# A helical minibinder against archaeal ribonuclease P protein component 1

The starting design was a three-helix minibinder that lay against its target, archaeal ribonuclease P protein component 1, mainly through its second and third helices.

Target sequence: MRKRDALMLYGGEVIGLKIKVTDSLDPTLIGREGWIVDESEKTLIMNVGERGEITVPKKGLRFTVEDFVDSHPSAAIISKLGRVEMDGNMLLHRHHSRLKKVDKIIYSKKGRKEV

Starting binder: GYIEELKEKTRKIMRSGLPANQAVKKLIDLANEAENYFIEKNKKSLSPEELEERVDDFMDEVLEAIVDIIDEEENQ

Co-folded model of the target and the binder:
Amino acid sequence: MRKRDALMLYGGEVIGLKIKVTDSLDPTLIGREGWIVDESEKTLIMNVGERGEITVPKKGLRFTVEDFVDSHPSAAIISKLGRVEMDGNMLLHRHHSRLKKVDKIIYSKKGRKEV
Amino acid sequence: GYIEELKEKTRKIMRSGLPANQAVKKLIDLANEAENYFIEKNKKSLSPEELEERVDDFMDEVLEAIVDIIDEEENQ
């Protein structure tokens, strides 16, 4: 994986990704699938459908990206890479909204217009 | 200034031979450090609204600098 792509995935927005938990320090979370709807310093909040929302600790977490909302900033990179597995430890302490501006900056340098 | 030192630190990380995830972890930490530095330096002299605006502008510059160096080193 190129470092530019990794920066987009781990620096950019994760809200709006559908994920499947492949590993966790809490084994009851393994296999859970749902949409990331919120993020804190140490956790992700997943909507798992009609059963509600669950809190998923980032530490020790691994997950695959299964889908994304329309026009998600990382959609092009996820589609290019095909199967994306992410390390939740990389997401620790990044809840700042300003870091997520990195996707806008990366897209403007590819010559894509911001609308 | 701070941005030129940030660029040099970014170059050092890019040239370190680290795998992508490890290098990017250090770059994310560097960006967070820059933000905290700016907030701590300015929070006593600015209103919350002024601080928010100035931090936004500073972080645009920080993130652009990091991405510029990544692009230079990966030979876009």
């Amino acid at each position: 994986m190129r470092k530019r792509d990794a920066l987009m995935l781990y620096g950019g927005e994760v809200i709006g990704l559908k994920i499947k938990v492949t590993d966790s320090l809490d084994p009851t979370l393994i296999g859970r699938e749902g949409w990331i709807v919120d993020e804190s310093e140490k956790t992700l909040i997943m909507n798992v459908g009609e059963r509600g929302e669950i809190t998923v600790p980032k530490k020790g977490l691994r997950f695959t990206v299964e889908d994304f909302v329309d026009s998600h900033p990382s959609a092009a990179i996820i589609s290019k890479l095909g199967r994306v597995e992410m390390d939740g430890n990389m997401l620790l302490h990044r809840h700042h909204s300003r870091l997520k501006k990195v996707d806008k900056i990366i897209y403007s340098k590819k010559g894509r217009k911001e609308v | 200034g701070y941005i030129e030192e940030l660029k040099e630190k970014t170059r050092k990380i890019m040239r370190s031979g680290l795998p992508a995830n490890q290098a990017v972890k250090k770059l994310i930490d560097l960006a967070n450090e820059a933000e905290n530095y700016f907030i701590e330096k300015n929070k006593k002299s600015l209103s919350p609204e002024e601080l928010e605006e100035r931090v936004d502008d500073f972080m645009d510059e920080v993130l652009e600098a990091i991405v510029d160096i990544i692009d230079e080193e990966e030979n876009q």

Binder helix 2 rested on the target's N-terminal helix and Met90, while the acidic helix 3 paired with target Arg4, Arg98, Lys101 and Lys109. All structures and binding effects here were predicted by computation, not measured in a laboratory. Each candidate carried mutations in the parent, the best binder design up to that point.

## The target's N-terminal helix and its flanks

The first candidate was p.Glu64Gln/p.Glu74Met. Binder Glu64 had formed a salt bridge with target Lys109, and Glu74 had hydrogen-bonded to the backbone of target Lys3 and Arg4. This was a far poorer predicted binder, with no reliable placement on the target. Losing either carboxylate could have been responsible.

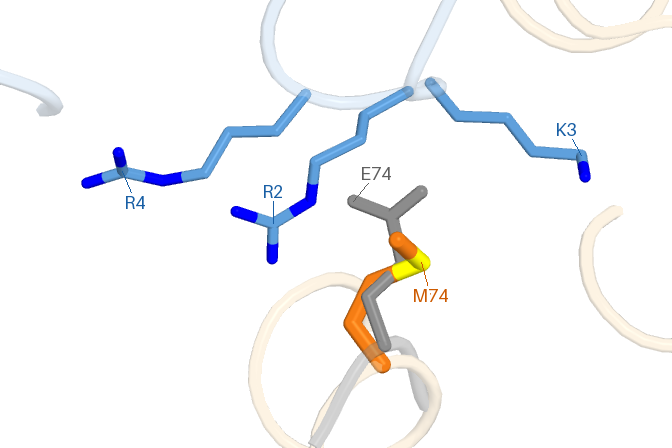
The p.Glu74Met mutation overlaid on the parent's pose near target Arg2, Lys3 and Arg4, with the old side chain gray, the new one orange and target residues blue. Here and below, any dashes link polar atoms that lie close in one sampled model; the text goes by what most predictions agree on, which may be fewer bonds.

In p.Ile28Met/p.Glu74Asp/p.Gln76Gly, Glu74 changed again, along with Ile28, which had touched target Tyr10 and Leu99, and Gln76, which had no stable partner. The result was a poorer predicted binder. Met28 added target Leu7, and Asp74 paired with target Arg2 but held only the Lys3 backbone bond, perhaps because aspartate is shorter.

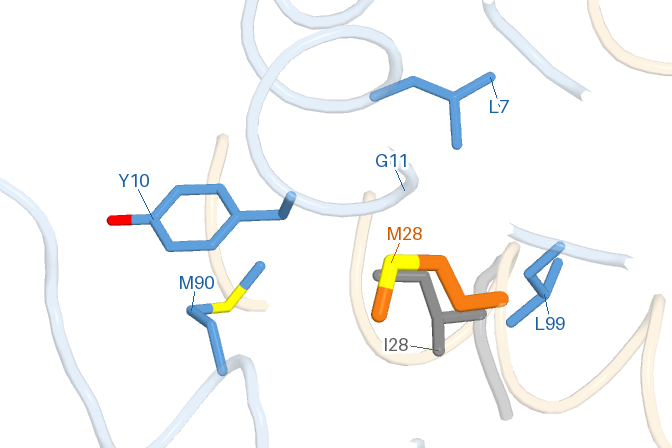
The p.Ile28Met mutation among target Leu7, Tyr10 and Leu99.

Next came p.Ala20Thr/p.Val24Asp/p.Asp60Ser. Ala20 had touched target Lys3, Val24 had nestled among target Lys3, Ala6, Leu7 and Met90, and Asp60 had paired with target Lys101. A far poorer predicted binder resulted, and its position was uncertain. Burying Asp24's charge in a largely nonpolar patch was the likeliest cause.

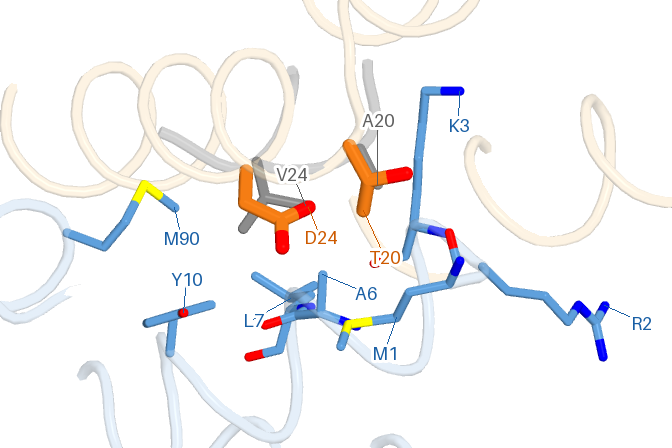
The p.Ala20Thr/p.Val24Asp mutations overlaid on the parent's pose near target Lys3, Ala6, Leu7 and Met90.

## Binder helix 3 and the target's basic surfaces

Candidate p.Val55Asp/p.Asp68Ala replaced a valine lying against target Arg98 and an aspartate paired with target Lys109. It was a poorer predicted binder. Neither new residue found a lasting partner, and binder Glu64 also lost its bridge to Lys109, so weaker charge pairing may have contributed.

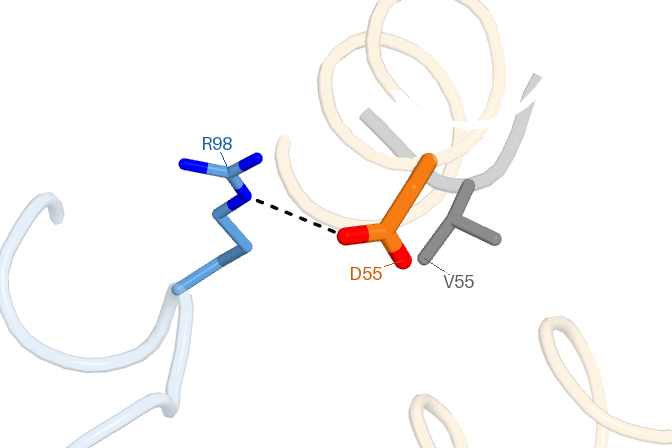
The p.Val55Asp mutation near target Arg98.

With p.Ala20Thr/p.Asp57Lys/p.Val67Phe, the changes fell on Ala20 beside target Lys3, the unpartnered Asp57, and Val67, which had touched target Ile105, Ile106 and Lys109. This was a better predicted binder and became the parent. Thr20 kept Lys3 and Lys57 stayed free, while Phe67 reached target Arg4, Leu7 and Met8 and retained Ile106. The ring plausibly filled nonpolar space beyond valine's reach, although it was not tested alone.

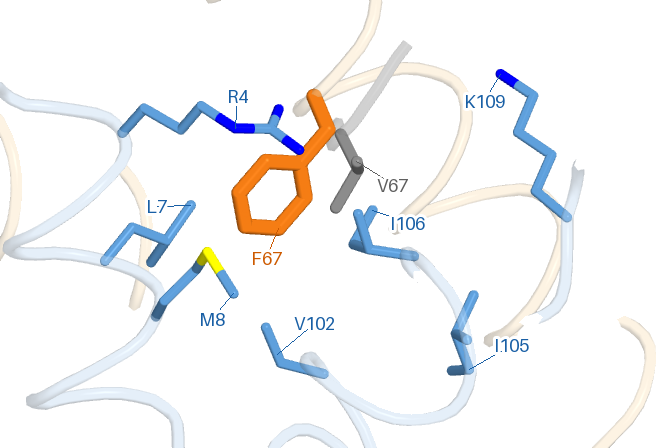
The p.Val67Phe mutation among target Arg4, Leu7, Met8 and Ile106.

Two aromatic residues entered in p.Ile70Tyr/p.Glu74Trp. Ile70 had leaned on target Arg4, while Glu74 had bridged to target Arg2 and bonded to the backbone just after it. The candidate was a far poorer predicted binder and could not be placed with confidence. Crowding, loss of the carboxylate, or both could explain this.

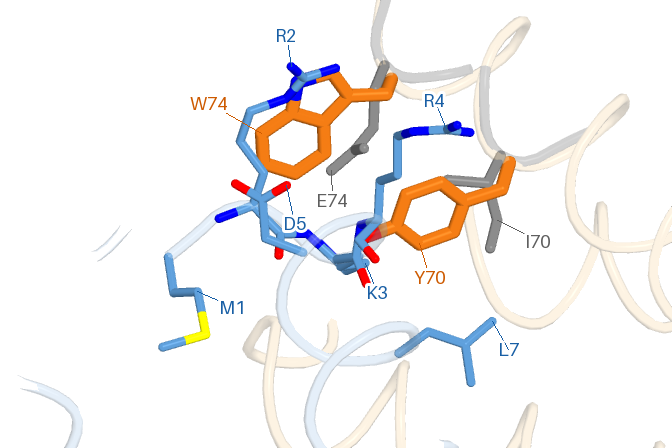
The p.Ile70Tyr/p.Glu74Trp mutations overlaid on the parent's pose near target Arg2, Lys3 and Arg4.

In p.Glu35Tyr/p.Glu74Gln, that same Glu74 changed together with Glu35, which had only grazed target Ser97 and Arg98. The pair gave a far poorer predicted binder. Tyr35 had no stable contact, and Gln74 merely brushed target Arg2 and Arg4. Glutamine resembles glutamate in shape, which suggested that charge mattered at the start of this target helix, where backbone NH groups are exposed.

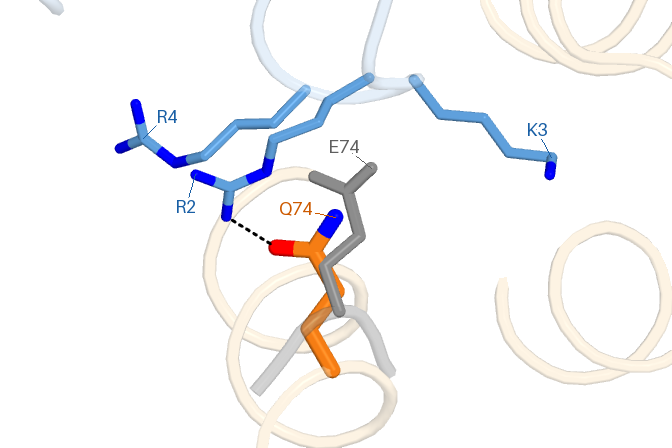
The p.Glu74Gln mutation near target Arg2, Lys3 and Arg4.

Candidate p.Glu52Asp/p.Val55Asn altered Glu52, in faint contact with target Arg98, and Val55, which had no regular partner in this parent. It was a comparable predicted binder, and the parent was kept. Neither replacement engaged the target, consistent with peripheral positions.

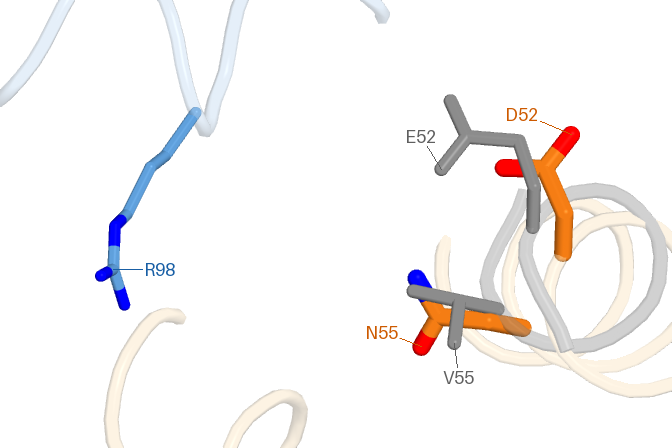
The p.Glu52Asp/p.Val55Asn mutations near target Arg98.

Then p.Phe67Ile/p.Asp71Val removed the ring lying on target Arg4, Leu7, Met8 and Ile106, and the aspartate paired with Arg4. This made a poorer predicted binder. Ile67 instead met target Val102, Ile105, Ile106 and Lys109, and Val71 touched Arg4 without a charge. Binder Glu74 and Asn75 gained polar bonds to Arg4, apparently too little to compensate.

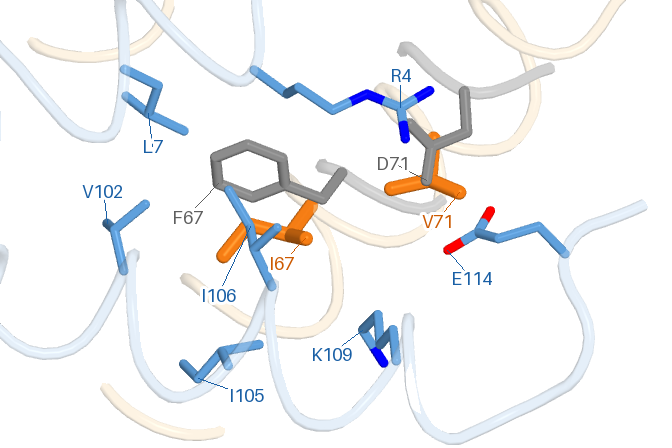
The p.Phe67Ile/p.Asp71Val mutations near target Arg4, Leu7, Ile105 and Ile106.

Both acids grew longer in p.Asp60Glu/p.Asp71Glu; Asp60 had paired with target Arg112 and Asp71 with target Arg4. The candidate was about as good a predicted binder as the parent, which stayed. Glu60 lay on target Ile105 and Glu71 scarcely reached Arg4, so neither salt bridge seemed essential.

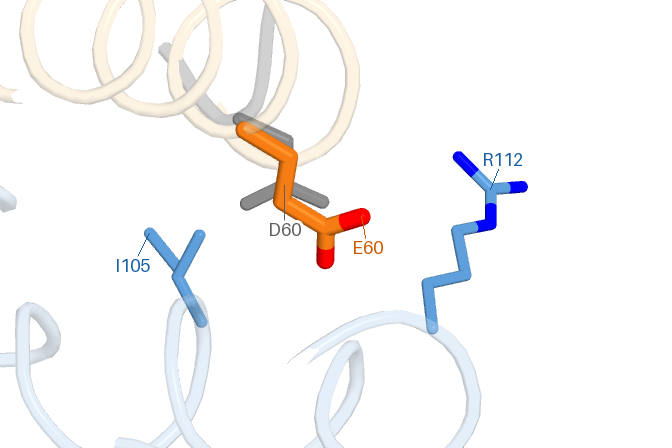
The p.Asp60Glu mutation near target Ile105 and Arg112.

Candidate p.Glu52Lys/p.Phe67Ile reversed a charge at the fringe of target Arg98 and again took the ring off the target's N-terminal helix. It was a poorer predicted binder. The binder shifted, and Lys52 paired with target Asp103. Ile67 kept target Arg4 and Met8 but lost Leu7 and Ile106. Both Ile67 candidates thus pointed toward a preference for the larger ring.

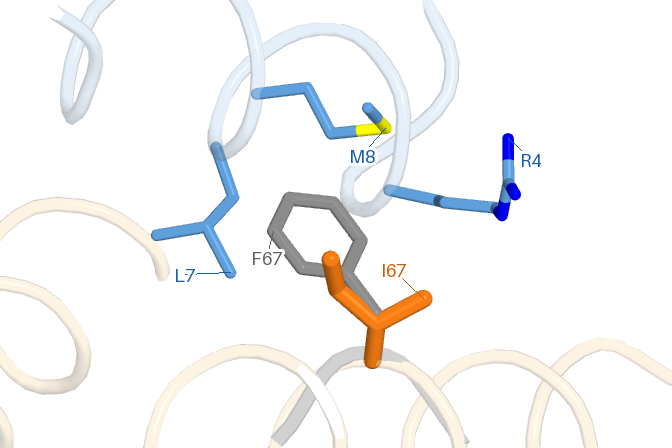
The p.Phe67Ile mutation near target Arg4, Leu7 and Met8, with the parent overlaid on the new pose.

Neither residue changed in p.Val55Ala/p.Lys57Asp had held a steady target contact. The outcome was an essentially equivalent predicted binder, which was not carried forward. Ala55 touched target Arg98 and Asp57 remained free. Since this restored the original aspartate, Lys57 had probably added little to the earlier gain.

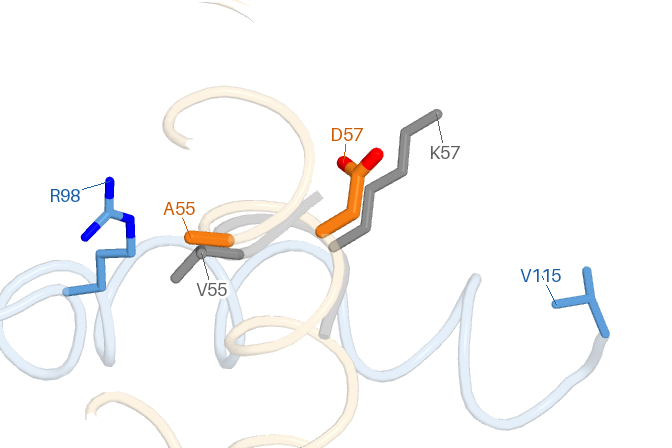
The p.Val55Ala/p.Lys57Asp mutations with target Arg98 and Val115.

Three acids were replaced in p.Asp60Gln/p.Glu64Ala/p.Glu74Arg. Asp60 had bridged to target Arg112, Glu64 had skimmed target Lys109, and Glu74 had held the target's N-terminus. A poorer predicted binder emerged. Gln60 touched target Ile105, Ala64 grazed target Ile106, and Arg74 sat near target Arg2, where repulsion was likely. The contacts did not explain why the loss was smaller than with Gln74.

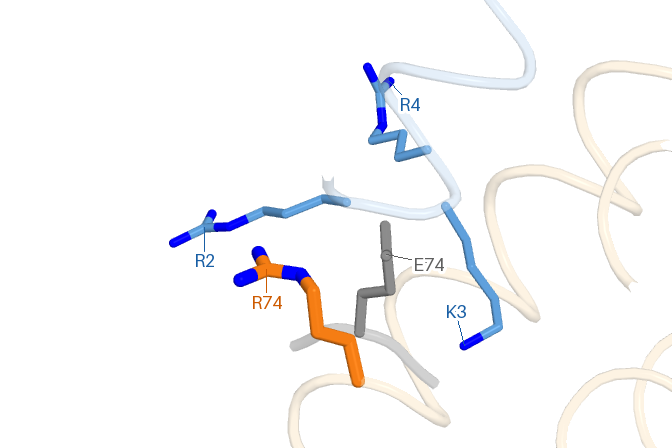
The p.Glu74Arg mutation near target Arg2, Lys3 and Arg4.

## The target's Met90 to Leu99 stretch and the surrounding interface

On helix 2, p.Lys25Leu/p.Asn32Lys changed Lys25, which had rested on target Met90, and Asn32, which had no regular partner. The candidate was a better predicted binder and took over as parent. In a shifted pose, Leu25 lay against target Met90 and Arg94, while Lys32 hydrogen-bonded to the backbone of target His96 and touched Ser97. Leucine may have suited the methionine better, and lysine's length may have brought the loop within reach; their contributions could not be separated.

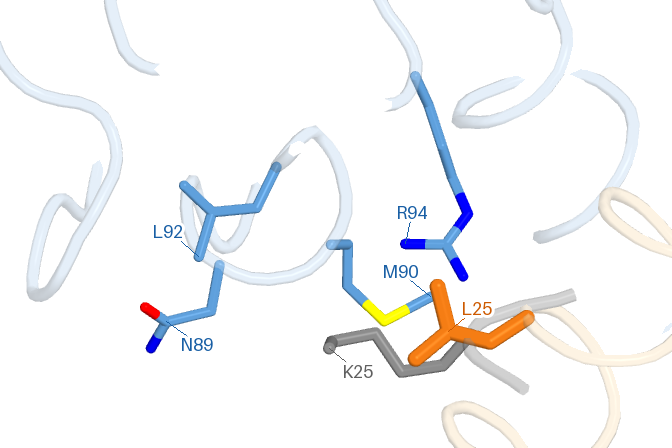
The p.Lys25Leu mutation beside target Met90 and Arg94.

In p.Glu52Gln/p.Leu63Ile, Glu52 had been free and Leu63 had touched target Leu99. This was neither a better nor a poorer predicted binder, so the parent remained. Gln52 stayed free, and Ile63 met target Val102 and Ile105 instead, apparently an even trade of nonpolar contacts.

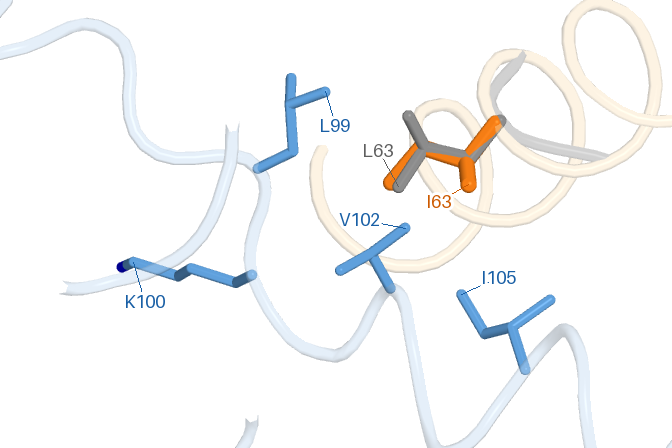
The p.Leu63Ile mutation near target Leu99, Val102 and Ile105, with the parent overlaid on the new pose.

Leucines in p.Glu40Leu/p.Val55Leu/p.Glu74Leu replaced the unpartnered Glu40 and Val55, and also Glu74, which had bonded to target Arg2 and Lys3. They produced a far poorer predicted binder with no dependable pose. Leucine's side chain offers neither charge nor hydrogen bonds, making position 74 the main suspect.

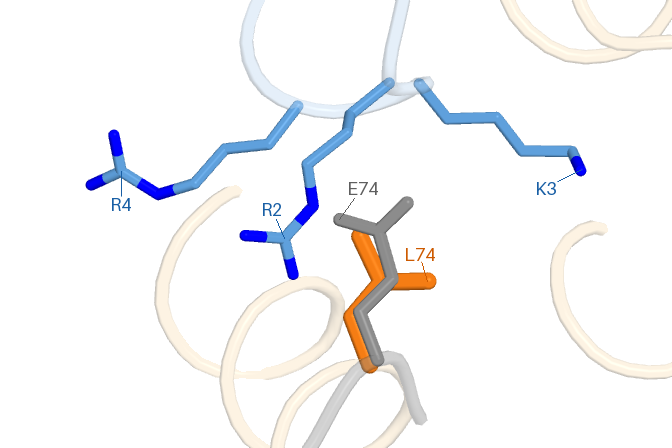
The p.Glu74Leu mutation near target Arg2, Lys3 and Arg4.

Candidate p.Asn21Asp/p.Asp29Phe changed Asn21, which had touched target Met90, and Asp29, which in this parent had bridged to target Arg94. It was a poorer predicted binder. The pose moved; Asp21 still touched Met90, but Phe29 found no partner. The missing salt bridge was a plausible cause.

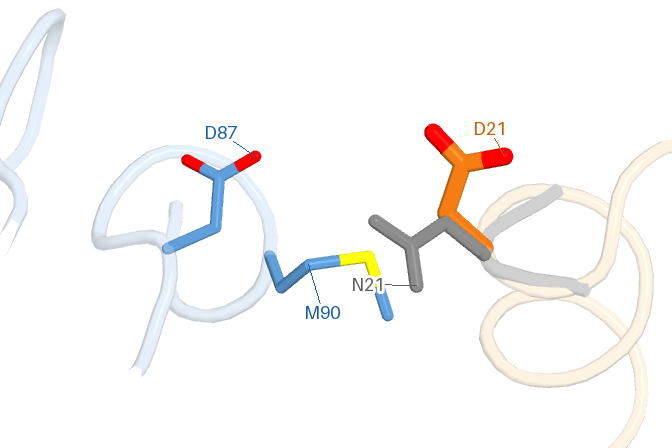
The p.Asn21Asp mutation near target Asp87 and Met90.

In p.Asn21Asp/p.Asp29His/p.Met59Phe, those two neighbors of target Met90 and Arg94 changed alongside Met59, by then without a stable contact. This too was a poorer predicted binder. Phe59 reached target Arg98 and Leu99, and binder Glu35 and Asp56 paired with Arg98. However, His29 had no partner and Asp21 sat close to target Asp87, so the lost bridge and like-charge repulsion may have outweighed those gains.

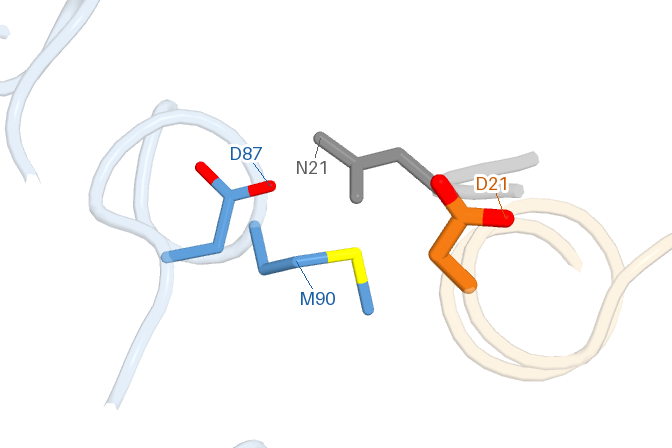
The p.Asn21Asp mutation of this candidate, with target Asp87 and Met90.

## What the target favored

The best design overall carried p.Ala20Thr/p.Lys25Leu/p.Asn32Lys/p.Asp57Lys/p.Val67Phe. It was a better predicted binder than the start, with a confidently modelled interface.

Final binder: GYIEELKEKTRKIMRSGLPTNQAVLKLIDLAKEAENYFIEKNKKSLSPEELEERVDKFMDEVLEAIFDIIDEEENQ

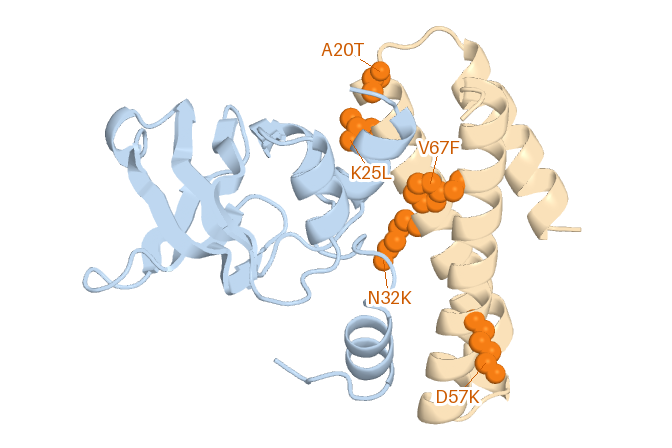
The final complex, with the target pale blue, the binder pale orange and side chains that differ from the start as orange spheres.

Because mutations always came in groups, each preference is an inference. The predictions favored a nonpolar center on target Leu7 and its neighbors, formed by binder Val24, Ile28 and an aromatic Phe67, with Leu25 on target Met90 and leucine or isoleucine at binder position 63. Around it, they favored binder Glu74 at the start of the target's N-terminal helix, Asp29 opposite target Arg94, and Lys32 reaching the target His96 backbone. Binder position 71 tolerated either acid, while 52, 55 and 57 accepted several substitutions.

The predictions argued most consistently against replacing binder Glu74, since every candidate that did so fared worse. They also disfavored a buried charge at binder position 24, isoleucine in place of the ring at 67, loss of the acid at 29, and an acid at 21 near target Asp87.